# An antibody Fv against an Aeromonadaceae thioredoxin domain-containing protein

Target, a thioredoxin domain-containing protein from Aeromonadaceae: MSRLKRLLGYALLMFMVMTAVDLWRSRDLPASAEVLGTLTTLDGNTVDLAAQSRQEPVLLYVWASWCGVCRLVSPMVNLVPGTVMSIAIASGSDQKVAAYMAGKGHDFEVINDADNRLARRLGIGVTPTLMVVHQGELKLATTGFTTLPGMLLRRWLVRIGD

Starting Fv: VH: EVQLVQSGGDLVQPGGSLRLSCAVSGFYIILVTMTWVRQAPGRGLEWVSLIRKDGKTDYADSVKGRFTISRDNSKNTLYLQMNSLRVEDTAVYYCARVYDKNFQPIYIDYWGQGTLVTVSS VL: DIQMTQSPSALSASVGDRVTITCQASQDIRSYLNWYQQKPGKAPKLLIYDASKLATGVPSRFSGGGSGTDFTFTISSLQPEDIATYYCHQTRNYRMTFGQGTKVELK

The two are predicted to dock like this:
């Protein structure tokens, strides 16, 4: 019992530290998801992320097929419940990205950004990048490795300001 | 724009065979679960078969062993091979897209225009 | 397989009336229940998913509710364009099934 309470305490401390780091990193993000406009996913859905984020927070995941860290992060993104959207950057044609996702068993929706146009609009130069879109705004971005609890916590935290 | 364009409907005799096709544009069928649903004249909807994005298939008991669902990912086309056709297989056949997540089907959102298959002597 | 029993099989109502259709599953399907609208000669159209969630672009006069085995679909104020056949649809597993349909007509 005392060992469990200590582990819960460490988990809470790590959560607080990760939250503080993400808030600090997020202060320089573009404020608006409106720069993306209306987009089409490879599985055929037309999406307006800013509008969709006004109904519920959207986890936005930016990745590439050649990205080594993305191989570790993508399976965890695949387990996130709720609204998840991804952007594949510099990963080739729509057909190549679709085949890659099918081969890896990736279940999240994807917008293909073969020429990095969307990444430039977002100011993103690093993969993986995770952020939350909420009320039309980009929040709580992190780059590099992150965990499933970290993804879920980011989505939960944006709702606190409601 | 999403389009599911169906072809292959015909009049056939009992015991005959027919292959239905569903050409898809606007999305890549390798990423999604696809299904066939039929509707006999004046009747309700009946699920026939599906193929999951991982390639696994399921069939309604009424068609199992006689019908085969398949896809050609390079042509982005779904097929239904129907063998040993019976009069009760007469229906409008729809191809459709199933939205699923974590191997849980959720809903059907896009449907083809339907194609009539008539089985009579 | 999971059987879906839908009632009534047909109904008549006037413009502005509240219309309620019910659907009962032969076993617990949690909230994996959808509602479709089909007009003659057309493919079905998704209205409600996950028992109660509106599909994109669906007017707010449509609503759904229930869980487990008993589900309802409601049109709060019937419009002339709502004349159609409505189907419930379970997706608890990949062996999906539909209710037999409810034909809604104007009085």
């Amino acid at each position: 019992m005392s060992r469990l309470k200590r582990l819960l305490g460490y988990a809470l401390l790590m959560f607080m530290v990760m939250t503080a780091v993400d808030l600090w990193r997020s202060r320089d993000l573009p404020a608006s998801a409106e720069v993306l406009g209306t987009l089409t996913t490879l599985d055929g859905n037309t999406v307006d992320l800013a509008a969709q984020s006004r109904q519920e927070p959207v986890l936005l995941y930016v990745w590439a097929s050649w990205c080594g860290v993305c191989r570790l992060v993508s399976p965890m993104v695949n387990l996130v419940p709720g609204t998840v959207m991804s952007i594949a950057i510099a990963s080739g044609s729509d057909q190549k990205v679709a085949a890659y996702m099918a081969g890896k068993g990736h279940d999240f929706e994807v917008i293909n950004d073969a020429d990095n146009r969307l990444a430039r609009r977002l100011g993103i130069g690093v993969t993986p990048t995770l952020m939350v879109v909420h009320q039309g705004e980009l929040k709580l971005a992190t780059t590099g490795f992150t965990t499933l609890p970290g993804m879920l916590l980011r989505r939960w935290l944006v709702r606190i300001g409601d | 724009e999403v389009q599911l364009v169906q072809s292959g409907g015909d009049l056939v005799q009992p015991g005959g065979s027919l292959r239905l096709s569903c050409a898809v544009s606007g999305f890549y069928i390798i990423l999604v679960t696809m299904t066939w649903v039929r509707q006999a004249p004046g009747r309700g909807l009946e699920w026939v078969s599906l193929i999951r994005k991982d390639g696994k298939t399921d069939y309604a008991d009424s068609v199992k062993g006689r019908f085969t669902i398949s896809r050609d990912n390079s042509k982005n086309t779904l097929y239904l091979q129907m063998n040993s056709l019976r009069v009760e297989d007469t229906a409008v056949y729809y191809c459709a897209r199933v939205y699923d997540k974590n191997f849980q089907p959720i809903y059907i959102d896009y449907w083809g225009q339907g194609t009539l298959v008539t089985v009579s002597s | 397989d999971i059987q879906m029993t839908q009632s009534p099989s047909a109904l008549s109502a006037s413009v502005g009336d509240r219309v309620t259709i019910t659907c009962q599953a032969s076993q617990d399907i949690r909230s994996y229940l959808n509602w479709y609208q089909q007009k003659p000669g057309k493919a079905p159209k998704l209205l409600i998913y996950d028992a109660s969630k509106l599909a994109t672009g669906v007017p707010s006069r449509f609503s759904g509710g229930g869980s487990g085995t008993d589900f309802t679909f409601t049109i709060s104020s019937l419009q002339p364009e709502d004349i159609a056949t409505y189907y419930c649809h379970q997706t608890r597993n990949y062996r999906m099934t539909f209710g037999q349909g409810t034909k809604v007509e104007l009085k």

The site on the target included a loop and strand from Leu42 to Asn45, a helical face from Asp94 to Ala102, a stretch around Val80, and the acidic loop residues Asp107 and Glu109. All structures and binding outcomes here were computed, not measured in the lab.

Binder residues are labelled HC for the heavy chain, as distinct from the light chain (LC), and numbering is sequential along each chain. In each round, a script made a substitution in the baseline, the best design up to that point.

## The binder near target Asp43

Round 1 made HC p.Phe27Arg in CDR-H1, where the phenylalanine lay against target Asp43. The binder carrying it was predicted to underperform the baseline, and it was dropped. It could not be placed reliably on the target, so no new contacts could be read. Despite the acidic neighbour, this position may prefer a hydrophobic side chain to a positive charge.

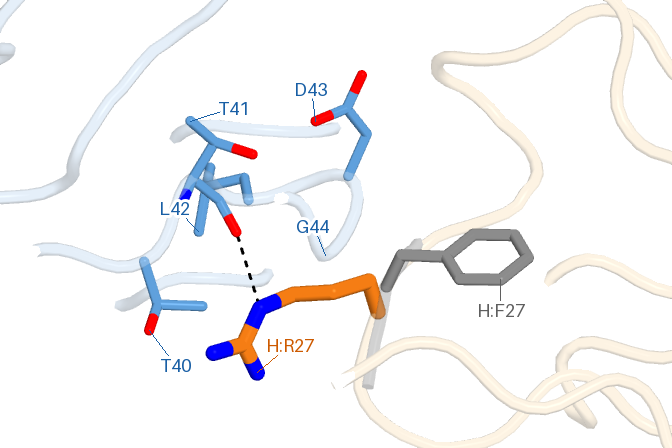
HC p.Phe27Arg, with the old side chain in gray, the new one in orange, and target Thr40, Thr41, Leu42, Asp43 and Gly44 in blue. Each close-up shows one of several predicted models, with close polar atoms joined by dashes; the text counts only contacts that most of the models share.

Round 2 made HC p.Arg97Thr in CDR-H3. The arginine had hydrogen-bonded to target Asn45 and the backbone of target Asp43. In simulations of the complex, the variant was predicted to bind less favorably than the baseline and was set aside. Its position on the target was uncertain, but threonine was probably too short to replace those bonds.

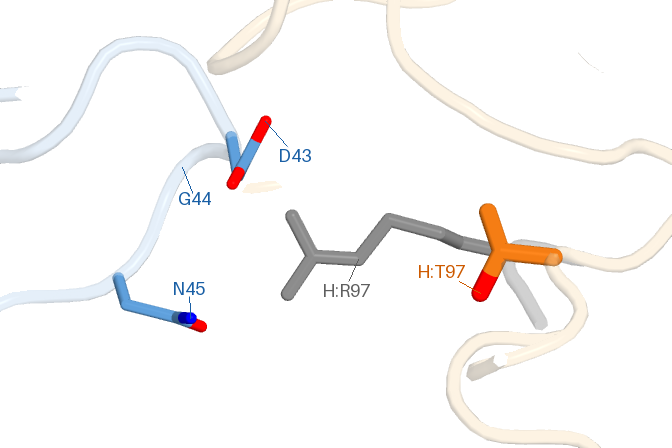
HC p.Arg97Thr beside target Asp43, Gly44 and Asn45.

## CDR-H1 on the target helix

Round 3 made HC p.Ile30Pro, replacing a side chain that rested on target Ala98 and Ala102. Going by the prediction, this variant may well bind less tightly than the baseline, and it was not kept. No dependable bound structure emerged. Proline restricts the backbone and lacks an amide hydrogen, so it may have distorted the loop as well as altering the packing.

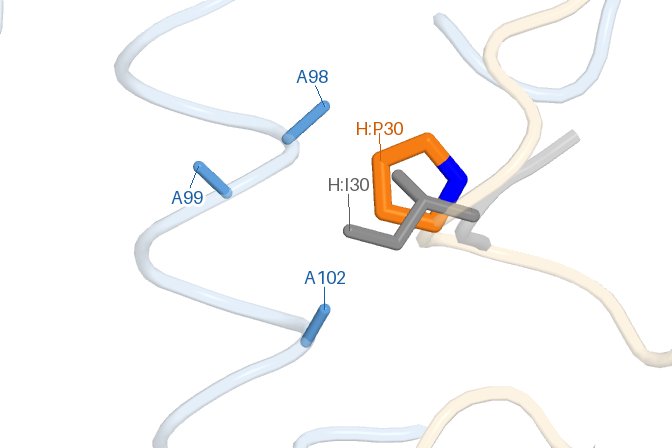
HC p.Ile30Pro facing target Ala98, Ala99 and Ala102.

## Around target Asp107 and Val80

Round 4 made HC p.Lys53Asn in CDR-H2, where the lysine formed a salt bridge with target Asp107. The modelled binder underperformed the baseline and was discarded. Its contacts were unresolved, though a short, neutral amide cannot form a salt bridge, which likely explains the loss.

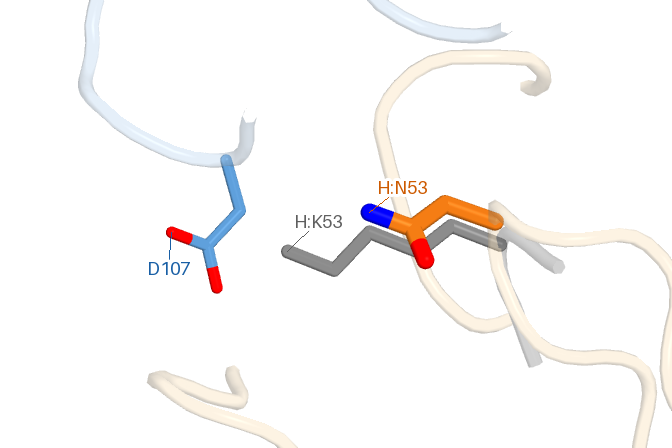
HC p.Lys53Asn beside target Asp107.

Round 5 made HC p.Phe103His in CDR-H3, at a residue with no persistent target contact. Predicted binding improved, and the variant became the baseline. The histidine grazed target Asp107, while the backbone of HC Asn102 lost its hydrogen bond to that residue. A more polar ring may suit the acidic surroundings, but the contacts do not clearly explain the gain.

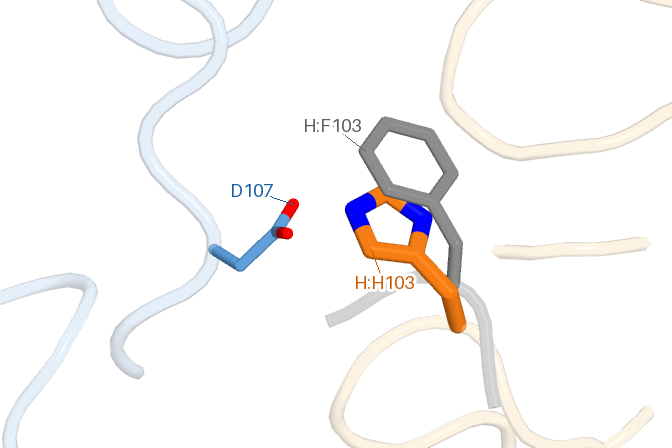
HC p.Phe103His near target Asp107.

Round 6 made HC p.Asn102Arg, replacing an asparagine that now had no lasting hold on the target. The binder carrying it was predicted to outperform the baseline and took its place. The arginine hydrogen-bonded to the backbone of target Val80 and Gly82. Its length probably brought the guanidinium group to carbonyls that asparagine could not reach.

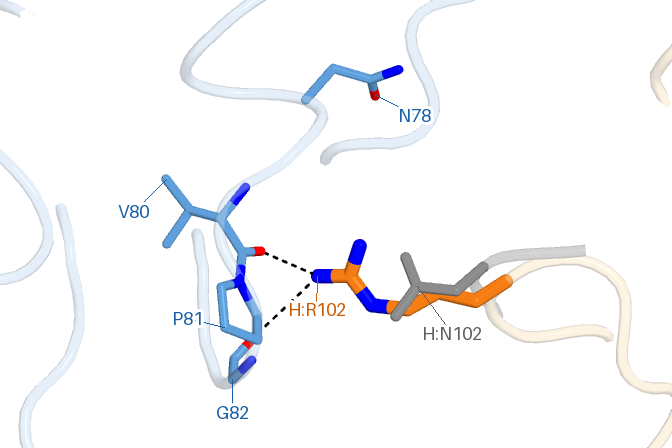
HC p.Asn102Arg with target Asn78, Val80, Pro81 and Gly82.

## Across CDR-H1 and CDR-H3

Round 7 made HC p.Ile30Val, at the contact with target Ala98 and Ala102. In simulations, the variant was predicted to bind about as favorably as the baseline, which stayed unchanged. Valine touched both alanines too, suggesting that a slightly smaller, beta-branched hydrophobic residue was sufficient.

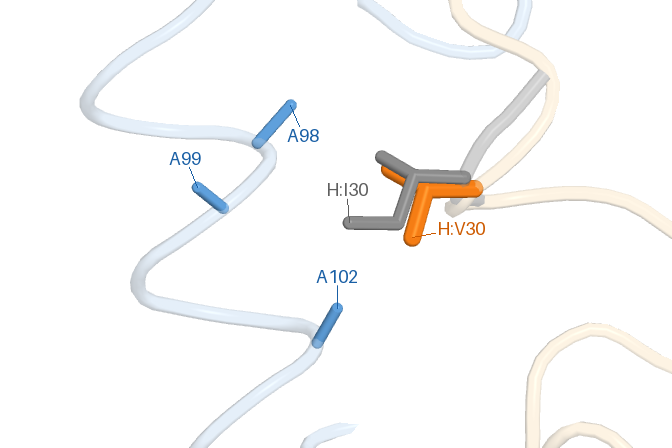
HC p.Ile30Val facing target Ala98, Ala99 and Ala102.

Round 8 made HC p.Arg97Ile. In this baseline, the arginine hydrogen-bonded to the backbone of target Asp43. Taken alone, the substitution was expected to make binding far less tight, and it was rejected. The complex could not be modelled with confidence. Like threonine, isoleucine lacks arginine's reach and charge, and its side chain cannot donate a hydrogen bond at all, which may have added to the cost.

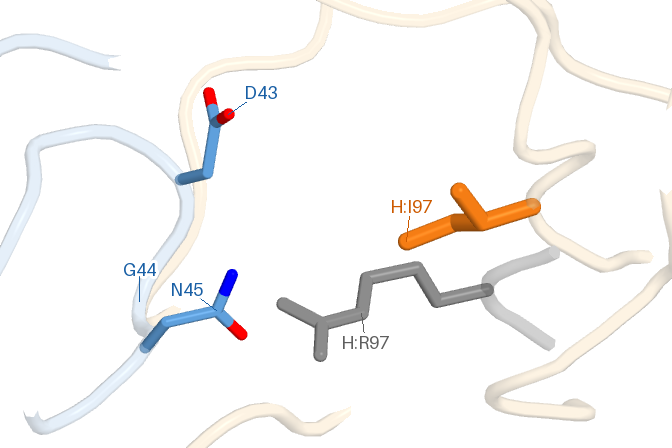
HC p.Arg97Ile beside target Asp43, Gly44 and Asn45.

Round 9 made HC p.Gln104Arg, at a glutamine without consistent target contact. The resulting binder roughly matched the baseline in computed binding and was not adopted. Arginine found no stable partner either, so the added charge apparently had little to act on.

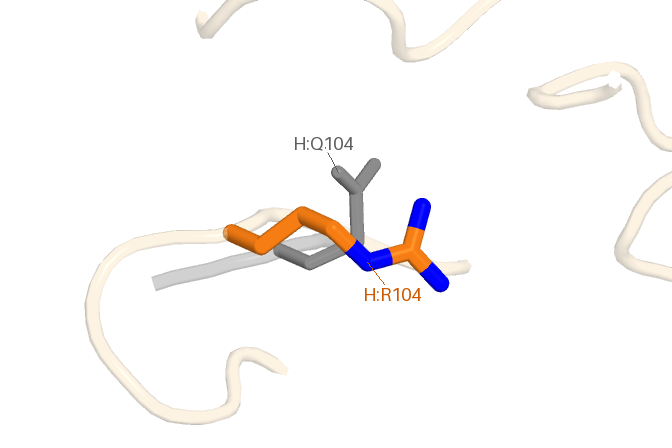
HC p.Gln104Arg, with no target residue close enough to draw.

Round 10 made HC p.Ile30Phe, again opposite target Ala98 and Ala102. Predicted binding weakened sharply, and isoleucine stayed. There was no trustworthy arrangement to inspect, but the aromatic ring was plausibly too bulky for a space that accepted isoleucine and valine.

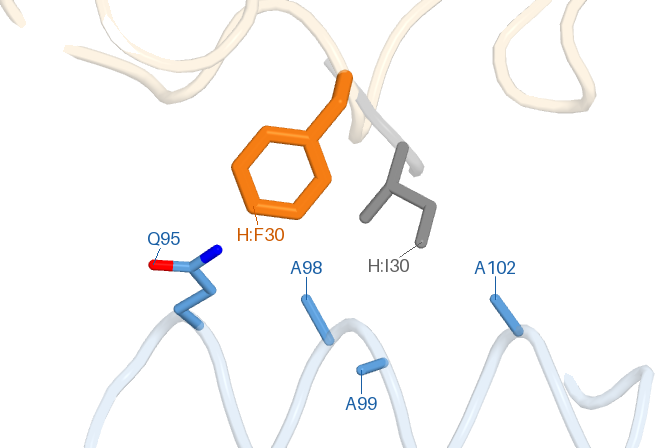
HC p.Ile30Phe with target Gln95, Ala98, Ala99 and Ala102.

Round 11 made HC p.Tyr28Leu. The tyrosine lay across target Leu42, Asp94, Gln95 and Ala98, hydrogen-bonded to Asp94, and shared a backbone-to-backbone hydrogen bond with Leu42. The binder carrying leucine was predicted to underperform the baseline and was dropped. Leucine kept the backbone bond and still touched target Asp94 and Gln95, but lost the hydrogen bond to Asp94 and the packing against Leu42 and Ala98. Tyrosine's broad ring and its hydroxyl may both have contributed.

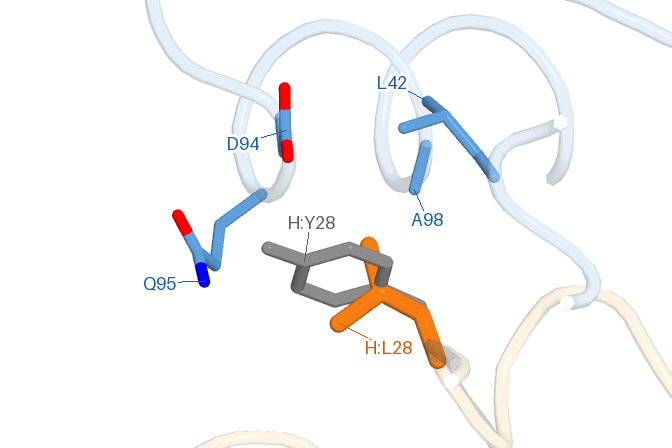
HC p.Tyr28Leu among target Leu42, Asp94, Gln95 and Ala98.

Round 12 made HC p.Thr33Ala, at a CDR-H1 residue that did not regularly meet the target. In the modelled complex, predicted binding was about as favorable as the baseline's, so threonine was retained. Alanine made no lasting contact either. Elsewhere, HC Arg102 gained packing against target Leu79, a hydrogen bond to that residue's backbone, and a bond from its own backbone to target Asp107. HC Val32 lost contact with target Asp43, and these shifts may have offset each other.

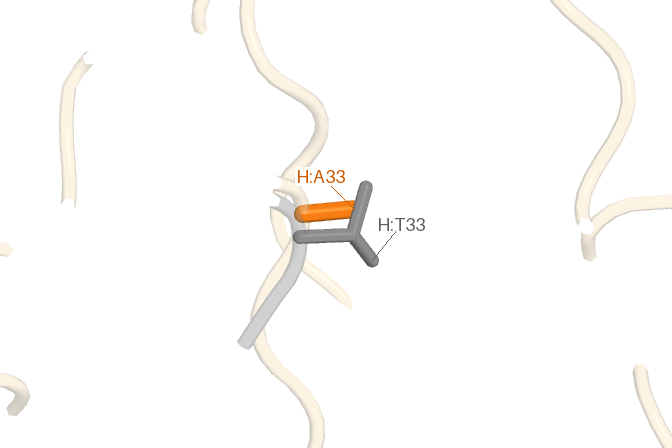
HC p.Thr33Ala, with no target residue near enough to show.

Round 13 made HC p.His103Lys, where the histidine brushed target Asp107. On the prediction, this variant may well bind as tightly as the baseline, which kept its histidine. Lysine made similarly marginal contact with the aspartate. Together with round 5, this suggests a preference for polarity rather than a specific bond.

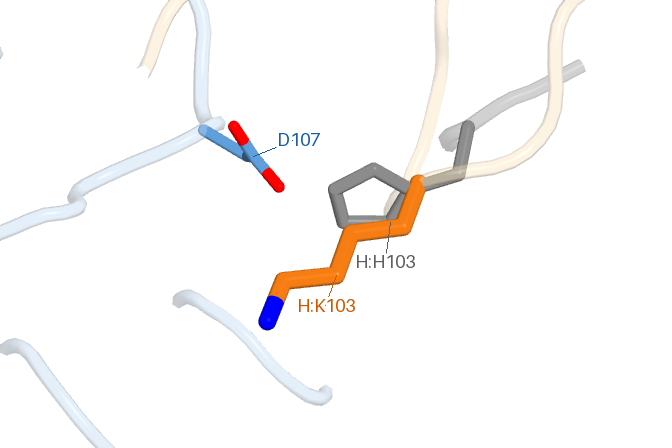
HC p.His103Lys near target Asp107.

Round 14 made HC p.Ile30Ser, at the side chain lying over target Ala98 and Ala102. Computed binding weakened greatly, and the variant was discarded. Its placement was too uncertain to assign contacts. Small, polar serine probably could not supply the hydrophobic surface that isoleucine and valine offered the alanine methyl groups.

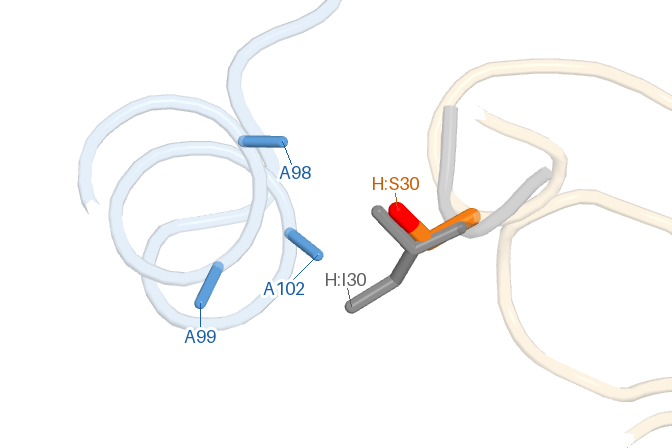
HC p.Ile30Ser facing target Ala98, Ala99 and Ala102.

Round 15 made HC p.Phe27Leu, replacing the ring that sat against target Asp43. The variant was predicted to outbind the baseline by a wide margin and replaced it. Leucine contacted both target Asp43 and Gly44. Hydrogen bonds also appeared from the backbone of HC Arg102 to target Asp107, and from HC Tyr110 to the backbone of target Gly44. Smaller than phenylalanine but, unlike arginine, still hydrophobic, leucine may have let the loops settle closer.

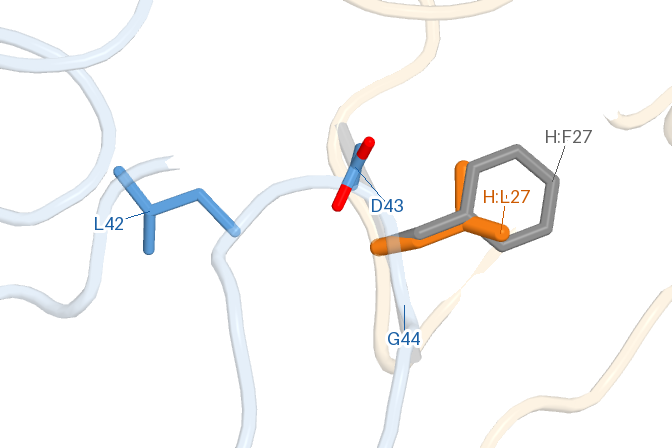
HC p.Phe27Leu beside target Leu42, Asp43 and Gly44.

## The whole interface

The best design carried HC p.Phe27Leu, p.Asn102Arg and p.Phe103His, with the LC unchanged. Its interface was modelled with confidence, and its predicted binding was far better than that of the starting Fv.

Final Fv: VH: EVQLVQSGGDLVQPGGSLRLSCAVSGLYIILVTMTWVRQAPGRGLEWVSLIRKDGKTDYADSVKGRFTISRDNSKNTLYLQMNSLRVEDTAVYYCARVYDKRHQPIYIDYWGQGTLVTVSS VL: DIQMTQSPSALSASVGDRVTITCQASQDIRSYLNWYQQKPGKAPKLLIYDASKLATGVPSRFSGGGSGTDFTFTISSLQPEDIATYYCHQTRNYRMTFGQGTKVELK

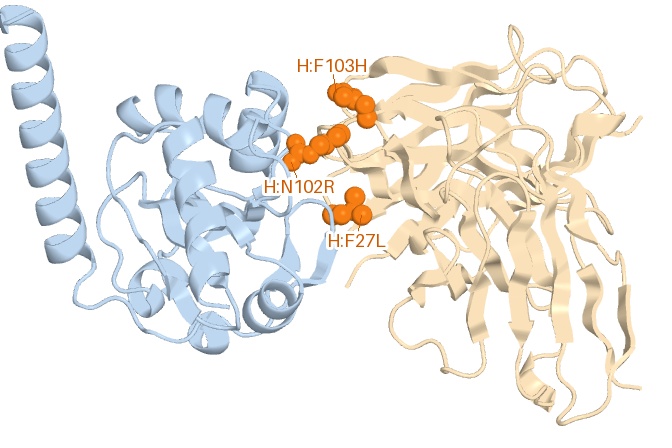
The final complex, with the target in pale blue, the binder in pale orange, and side chains that differ from the start as orange spheres.

The predictions favored an HC-led interface, with CDR-H1 covering the target's Leu42 loop and neighbouring helix. They preferred leucine at HC 27, tyrosine at HC 28, and isoleucine or valine at HC 30. HC Leu31, Val32 and Tyr110 also made contact but were never varied.

Around that patch, the predictions favored long, basic side chains with a partner in reach: HC Lys53 for target Asp107, HC Arg97 for target Asn45 and the Asp43 backbone, and HC Arg102 for the target backbone at Val80. At HC 103, histidine did better than phenylalanine, and lysine served about as well as histidine. Alanine at HC 33 and arginine at HC 104 brought no predicted gain.

The predictions argued against arginine at HC 27, leucine at HC 28, and proline, an aromatic ring or a small polar residue at HC 30. They also disfavored short, neutral replacements for HC Lys53 and Arg97.